A cysteine, the first of a closely spaced pair, sat in a loop at one edge of the binding site on YtxJ, a bacillithiol system redox-active protein from Saprospirales. The rest of the site took in histidine-bearing loops, a strand and several acidic side chains.

The target sequence was: MAIQWKPLENLDQIEQIKLRSREIPVLIYKHSNRCHICSITQFRLEDDWAFGANELEAYYLDVIAHRPVSLEVANTFQVHHESPQVLLIMDGECVYDASHLDIQFQELKEEYLAARA

The starting design was a 68-residue minibinder: SLRWARLRFLRRHRRYVRILREYGGEGDEVAEYLEENEDEMTDDELQRLFKEFLYEYNPEHYYYYFYF

Co-folded model of the target and the binder:
């Protein structure tokens, strides 16, 4: 299934994501156009993606274009910034994060299922 | 919650130890320190030690992964 990326571009969206994550889990994907690992990571995540739209909502955060939003995500969820990075948000909390080459869909899916159990 | 923070810390700690050991040498020494102090270390301290190592031994990796 194809990811339906929602842009994360504004500070106000972070609180909206916290609230939304009480209904449907939210993924925040931090991407930097400054490194090839980010492009490979995005490609692999998109290629392997198997969540339906009602199972996980995915946000794309360009950390170069929107650095203040990126820093506030780190502050809000208490996860130090890295890029590329995914943060899985459930009930207003970050329950899983992964960075760099450790970003893999299969691990994301396993942690999604474990956190819901 | 403290449960989620602890689980994320342990996962990041394990990941950083693995990366450090791939460097060998000084990386193995920092990895050993992280392993010996797992129960007493904060997430901030873990991040600081790992970033300090990368800044010294692979500054391009540091900038691409932690600054950008």

All structures and binding effects described here were computed, and none was measured in an experiment.

The binder laid its first helix along the target's Glu93 to Asp102 stretch, presenting a row of arginines to the acidic residues. Its third helix met target His80, and its aromatic C-terminal end reached the loops bearing Cys35, Glu82 and His100. Each variant was compared with the baseline, the best design up to that point.

The mutation W4Y replaced a first-helix tryptophan that packed against target Glu93, Val95 and Ala115. Computed binding went up sharply, and the variant became the baseline. Tyr4 kept Glu93 and Val95 but gave up Ala115, while distant binder residues Tyr65 and Phe66 gained contacts with target His100. The smaller ring may have let the whole binder seat better.

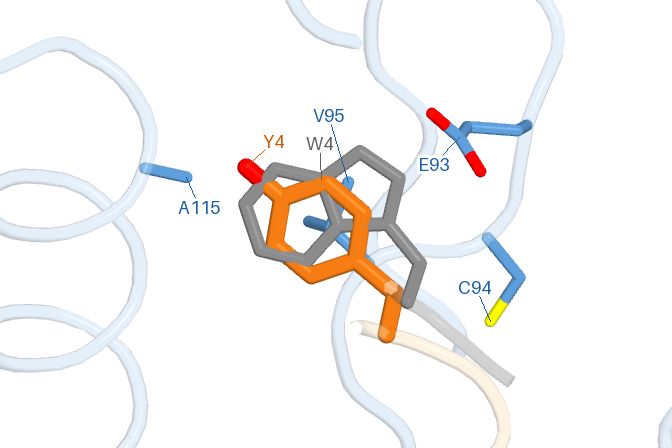
W4Y beside target Glu93, Val95 and Ala115, with the old side chain in gray, the new one in orange and target residues in blue. These views use one predicted model apiece and draw its polar contacts as dashes; the discussion ignores those that don't recur across predictions.

In the fourth helix, Y67Q removed a ring that rested on target Arg67, to which the residue's backbone also hydrogen-bonded. The change was predicted to be damaging. Glutamine retained the backbone bond but lost the packing, suggesting that an aromatic face against the arginine was worth having.

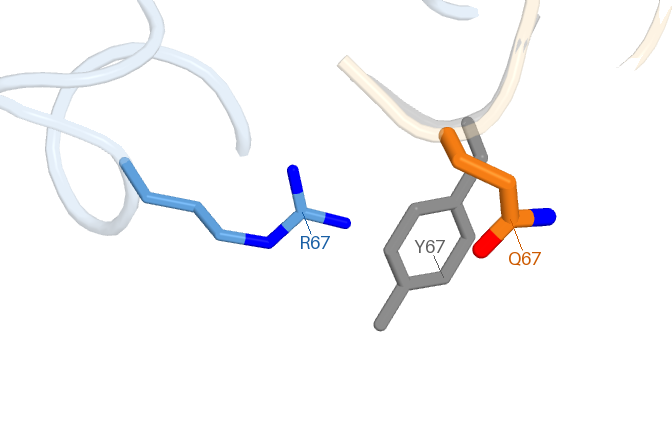
Y67Q shown with target Arg67.

One variant combined S1R and H61L. The backbone of binder Ser1 had hydrogen-bonded to target Glu93, whereas binder His61 had no stable partner. Computed binding fell steeply. Arg1 made no lasting contact, Leu61 only grazed target Ile37, and binder Tyr65 and Phe66 lost some of their hold on target His100. The loss could not be assigned to either mutation alone.

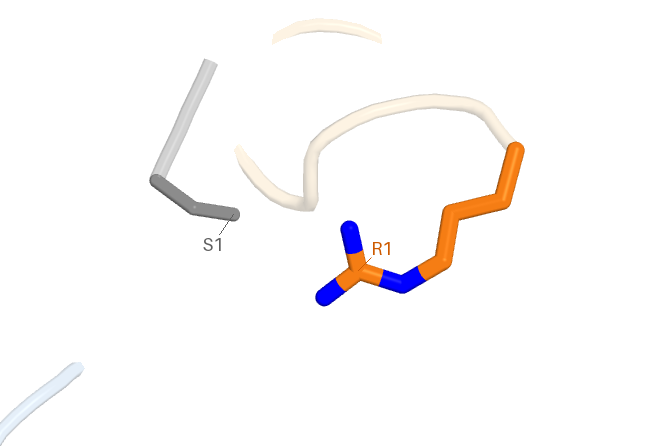
S1R, with the old binder superimposed on the new pose and no target residue near enough to draw.

Y65R altered a fourth-helix tyrosine that touched target Cys35, Ile37 and His100, with backbone hydrogen bonds to Ser83 and His100. It was predicted to be advantageous and was carried forward. Arg65 kept the Ser83 bond and the His100 packing, and formed a salt bridge with target Glu82. Binder Arg15 meanwhile left Glu82 for target Glu107, and binder His61 settled against His100. The gain plausibly came from sharing out the acidic partners more effectively.

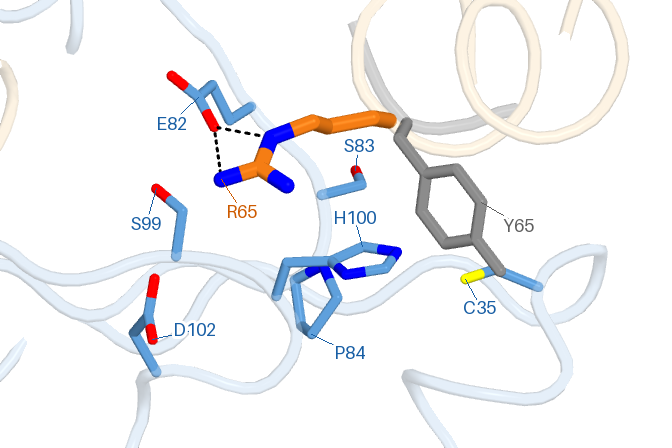
Y65R among target Cys35, Glu82, Ser83 and His100.

Next door, Y64R put arginine in place of a tyrosine lying on target Arg34 and Cys35. Computed binding went down. Arg64 lost both contacts and merely brushed target Ser83, perhaps because its positive charge was unwelcome beside Arg34.

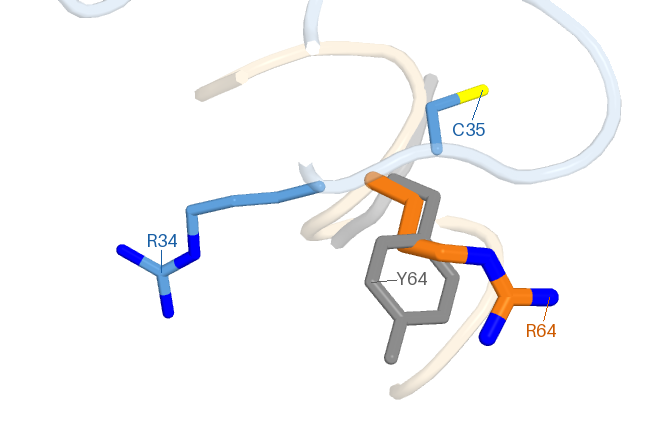
Y64R with target Arg34 and Cys35.

I19D changed a first-helix isoleucine that had only marginal contact with target Asp102. The mutation was predicted to be severely damaging, and no reliable bound arrangement emerged. A carboxylate here might have repelled Asp102 or destabilized the helix, but there were no new contacts from which to judge.

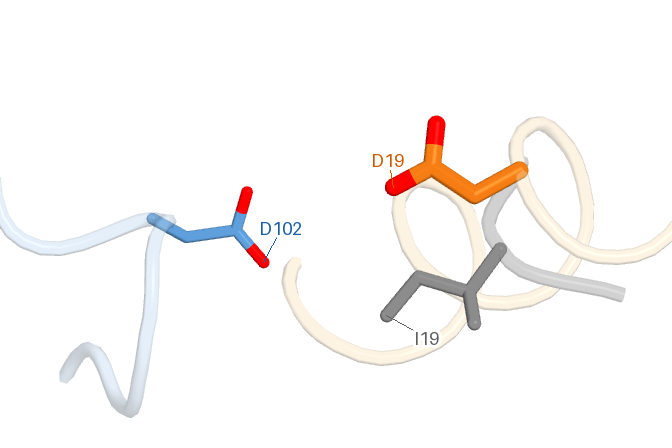
I19D near target Asp102, with the variant superimposed on the earlier design's pose.

With Y4L, an aliphatic side chain replaced the tyrosine on target Glu93 and Val95. The result was a drop in computed binding. Leu4 touched the same residues, so the contacts alone did not explain it. Since tyrosine also outperformed tryptophan, a single flat ring with a polar tip may have fitted this partly polar surface best.

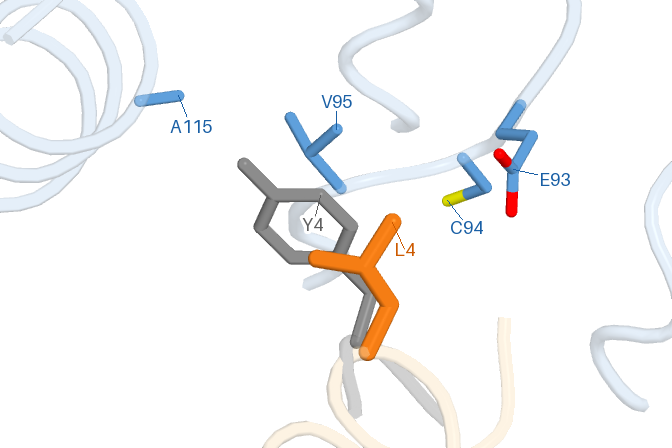
Y4L beside target Glu93, Val95 and Ala115.

F66L exchanged the fourth-helix phenylalanine that packed on target Glu82 for leucine. A large loss of binding was predicted, and the model could not place the binder with confidence. The ring may have supported both the interface and the shape of the binder's C-terminal end.

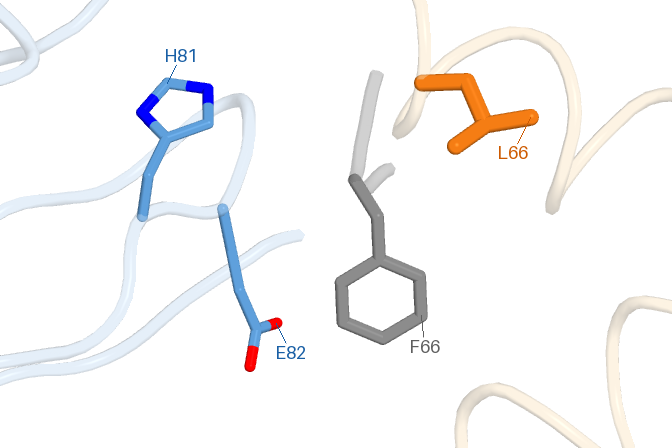
F66L near target His81 and Glu82, with the variant overlaid on the earlier design's pose.

Y64W enlarged the ring resting on target Arg34 and Cys35. This was predicted to be highly damaging and left the binding mode uncertain. The indole may have been too bulky for the space beside the cysteine loop.

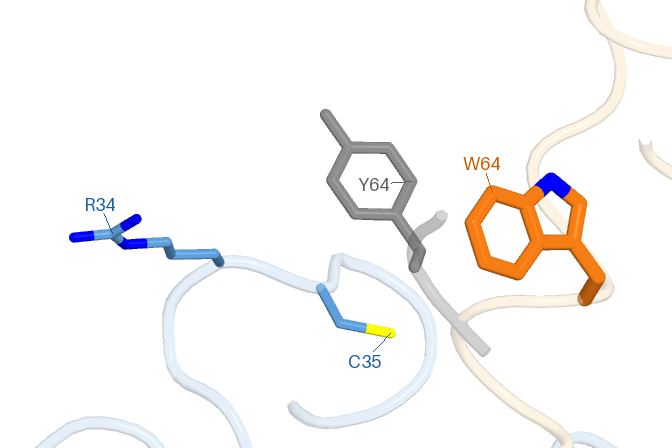
Y64W near target Arg34 and Cys35, with the variant placed in the earlier design's pose.

In the third helix, D43Q replaced an aspartate that scarcely reached target His80. The mutation was predicted to be tolerated, and the baseline stood. Gln43 packed on His80, and binder Arg12 gained a salt bridge with target Glu82, yet these additions brought no net benefit.

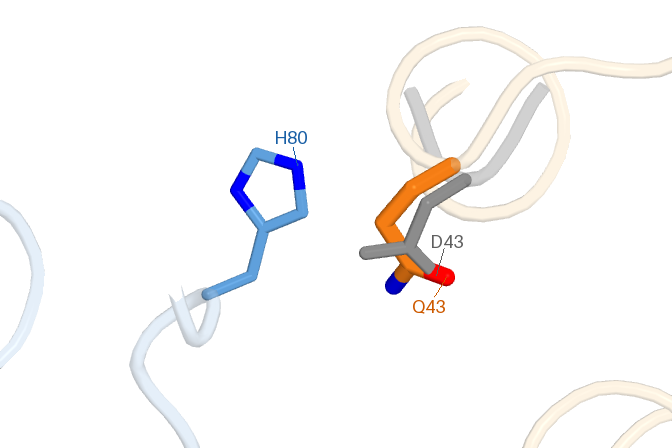
D43Q beside target His80.

R65K kept the positive charge of the arginine that packed on target His100 and paired with Glu82. Computed binding went down markedly. Lys65 preserved the backbone bond to target Ser83 but lay against Ile37 and His100, with no bridge to Glu82. Binder Arg15 returned from target Glu107 to Glu82, and binder His61 lost His100. Charge alone was apparently insufficient, and the reach and flat guanidinium group of arginine probably mattered.

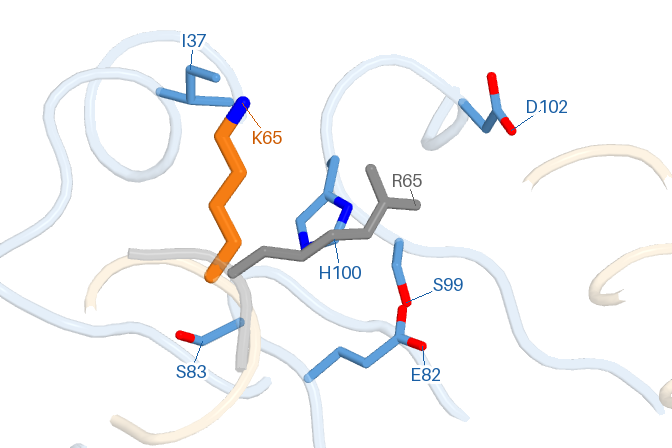
R65K among target Ile37, Glu82, Ser83 and His100.

Q47H and N58D were introduced together. Binder Gln47, in the third helix, had packed on target His80, while Asn58 lay in a binder loop without a steady target contact. The pair was predicted to be advantageous, and both entered the baseline. His47 still packed on His80, and Asp58 stayed clear of the target. Ring-to-ring packing or a steadier loop could have helped, but neither mutation was tested alone.

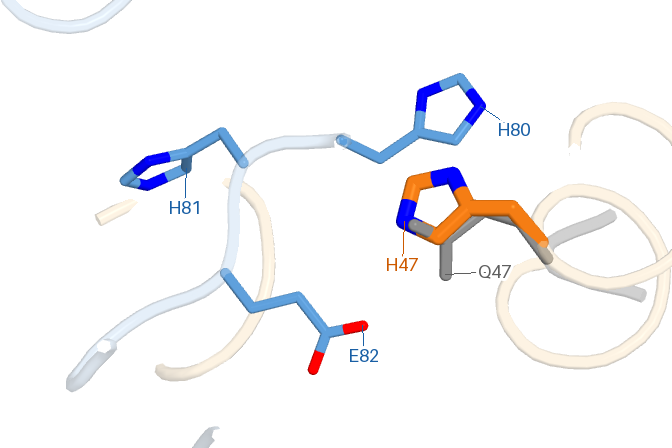
Q47H with target His80, His81 and Glu82.

D43L placed a hydrophobic side chain where the binder's aspartate skimmed target His80. Here computed binding dropped heavily. Leu43 packed on His80, as glutamine had, while binder Arg8 lost its packing on target Asp97. Given that aspartate and glutamine were both acceptable, this peripheral position seemed to need a polar group.

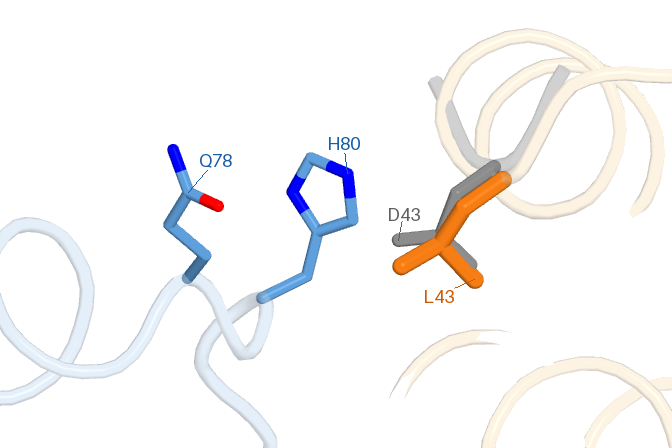
D43L beside target Gln78 and His80.

R65G removed the side chain that engaged target Glu82 and His100. The predictions marked it as strongly damaging. Gly65 made backbone hydrogen bonds to target Ser83 and His100, but the salt bridge vanished and binder Arg15 again moved from Glu107 to Glu82. Tyrosine, lysine and glycine had all lacked that bridge, which supported its importance, although glycine may also have loosened the helix.

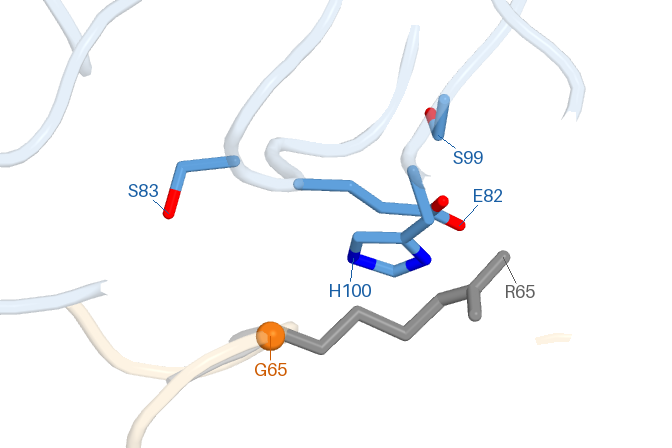
R65G with target Glu82, Ser83 and His100.

R11M neutralized a first-helix arginine that lay on target Tyr96 and formed a salt bridge with Glu111. Computed binding was essentially unchanged, and the mutation was not kept. Met11 packed against target Tyr96, Glu107 and Glu111, so a long nonpolar chain apparently made up for the lost ion pair.

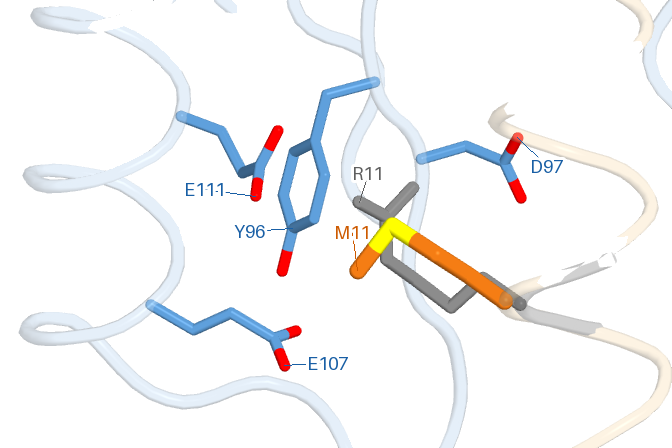
R11M among target Tyr96, Glu107 and Glu111.

Y64Q substituted an amide for the binder's ring on target Arg34 and Cys35. It was predicted to be tolerated, leaving the baseline as it was. Gln64 hydrogen-bonded to the backbone of target Arg34 and His36 and packed on His36. Polar bonds seemed able to replace ring packing here, provided the residue was neither positive nor oversized.

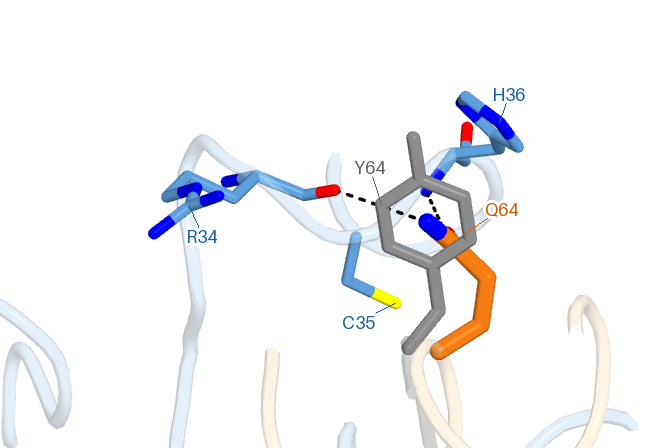
Y64Q beside target Arg34, Cys35 and His36.

The best design carried W4Y, Q47H, N58D and Y65R. It had a confidently modelled interface and was predicted to bind far better than the starting design.

Its sequence was: SLRYARLRFLRRHRRYVRILREYGGEGDEVAEYLEENEDEMTDDELHRLFKEFLYEYDPEHYYYRFYF

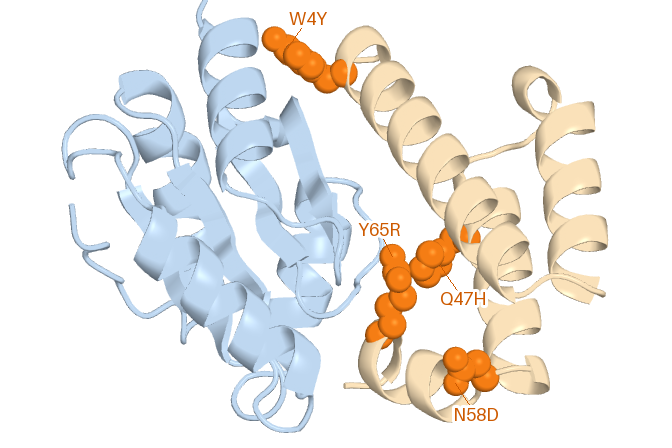
The final complex, with the target in pale blue, the binder in pale orange and the side chains that differ from the start as orange spheres.

Overall, the predictions favored a binder that met this target's acidic residues with arginine and covered neighboring surfaces with modest aromatic rings. Binder Arg8 and Arg12 paired with target Asp97, Arg15 with Asp102 and Glu107, and Arg18 with Asp102, though none of these arginines was mutated. Binder position 65 called specifically for arginine, which reached target Glu82 while its backbone bonded to Ser83. Tyrosine was preferred at binder position 4, over target Glu93 and Val95, and rings were favored at 66 and 67, against target Glu82 and Arg67. Histidine at binder position 47, beside target His80, was supported only in combination with Asp58.

There was more latitude at binder position 11, which accepted arginine or methionine, at 43, which accepted aspartate or glutamine, and at 64, which accepted tyrosine or glutamine. The predictions argued against aspartate at 19, leucine at 4, 43 or 66, arginine or tryptophan at 64, lysine or glycine at 65, glutamine at 67, and the pairing of Arg1 with Leu61.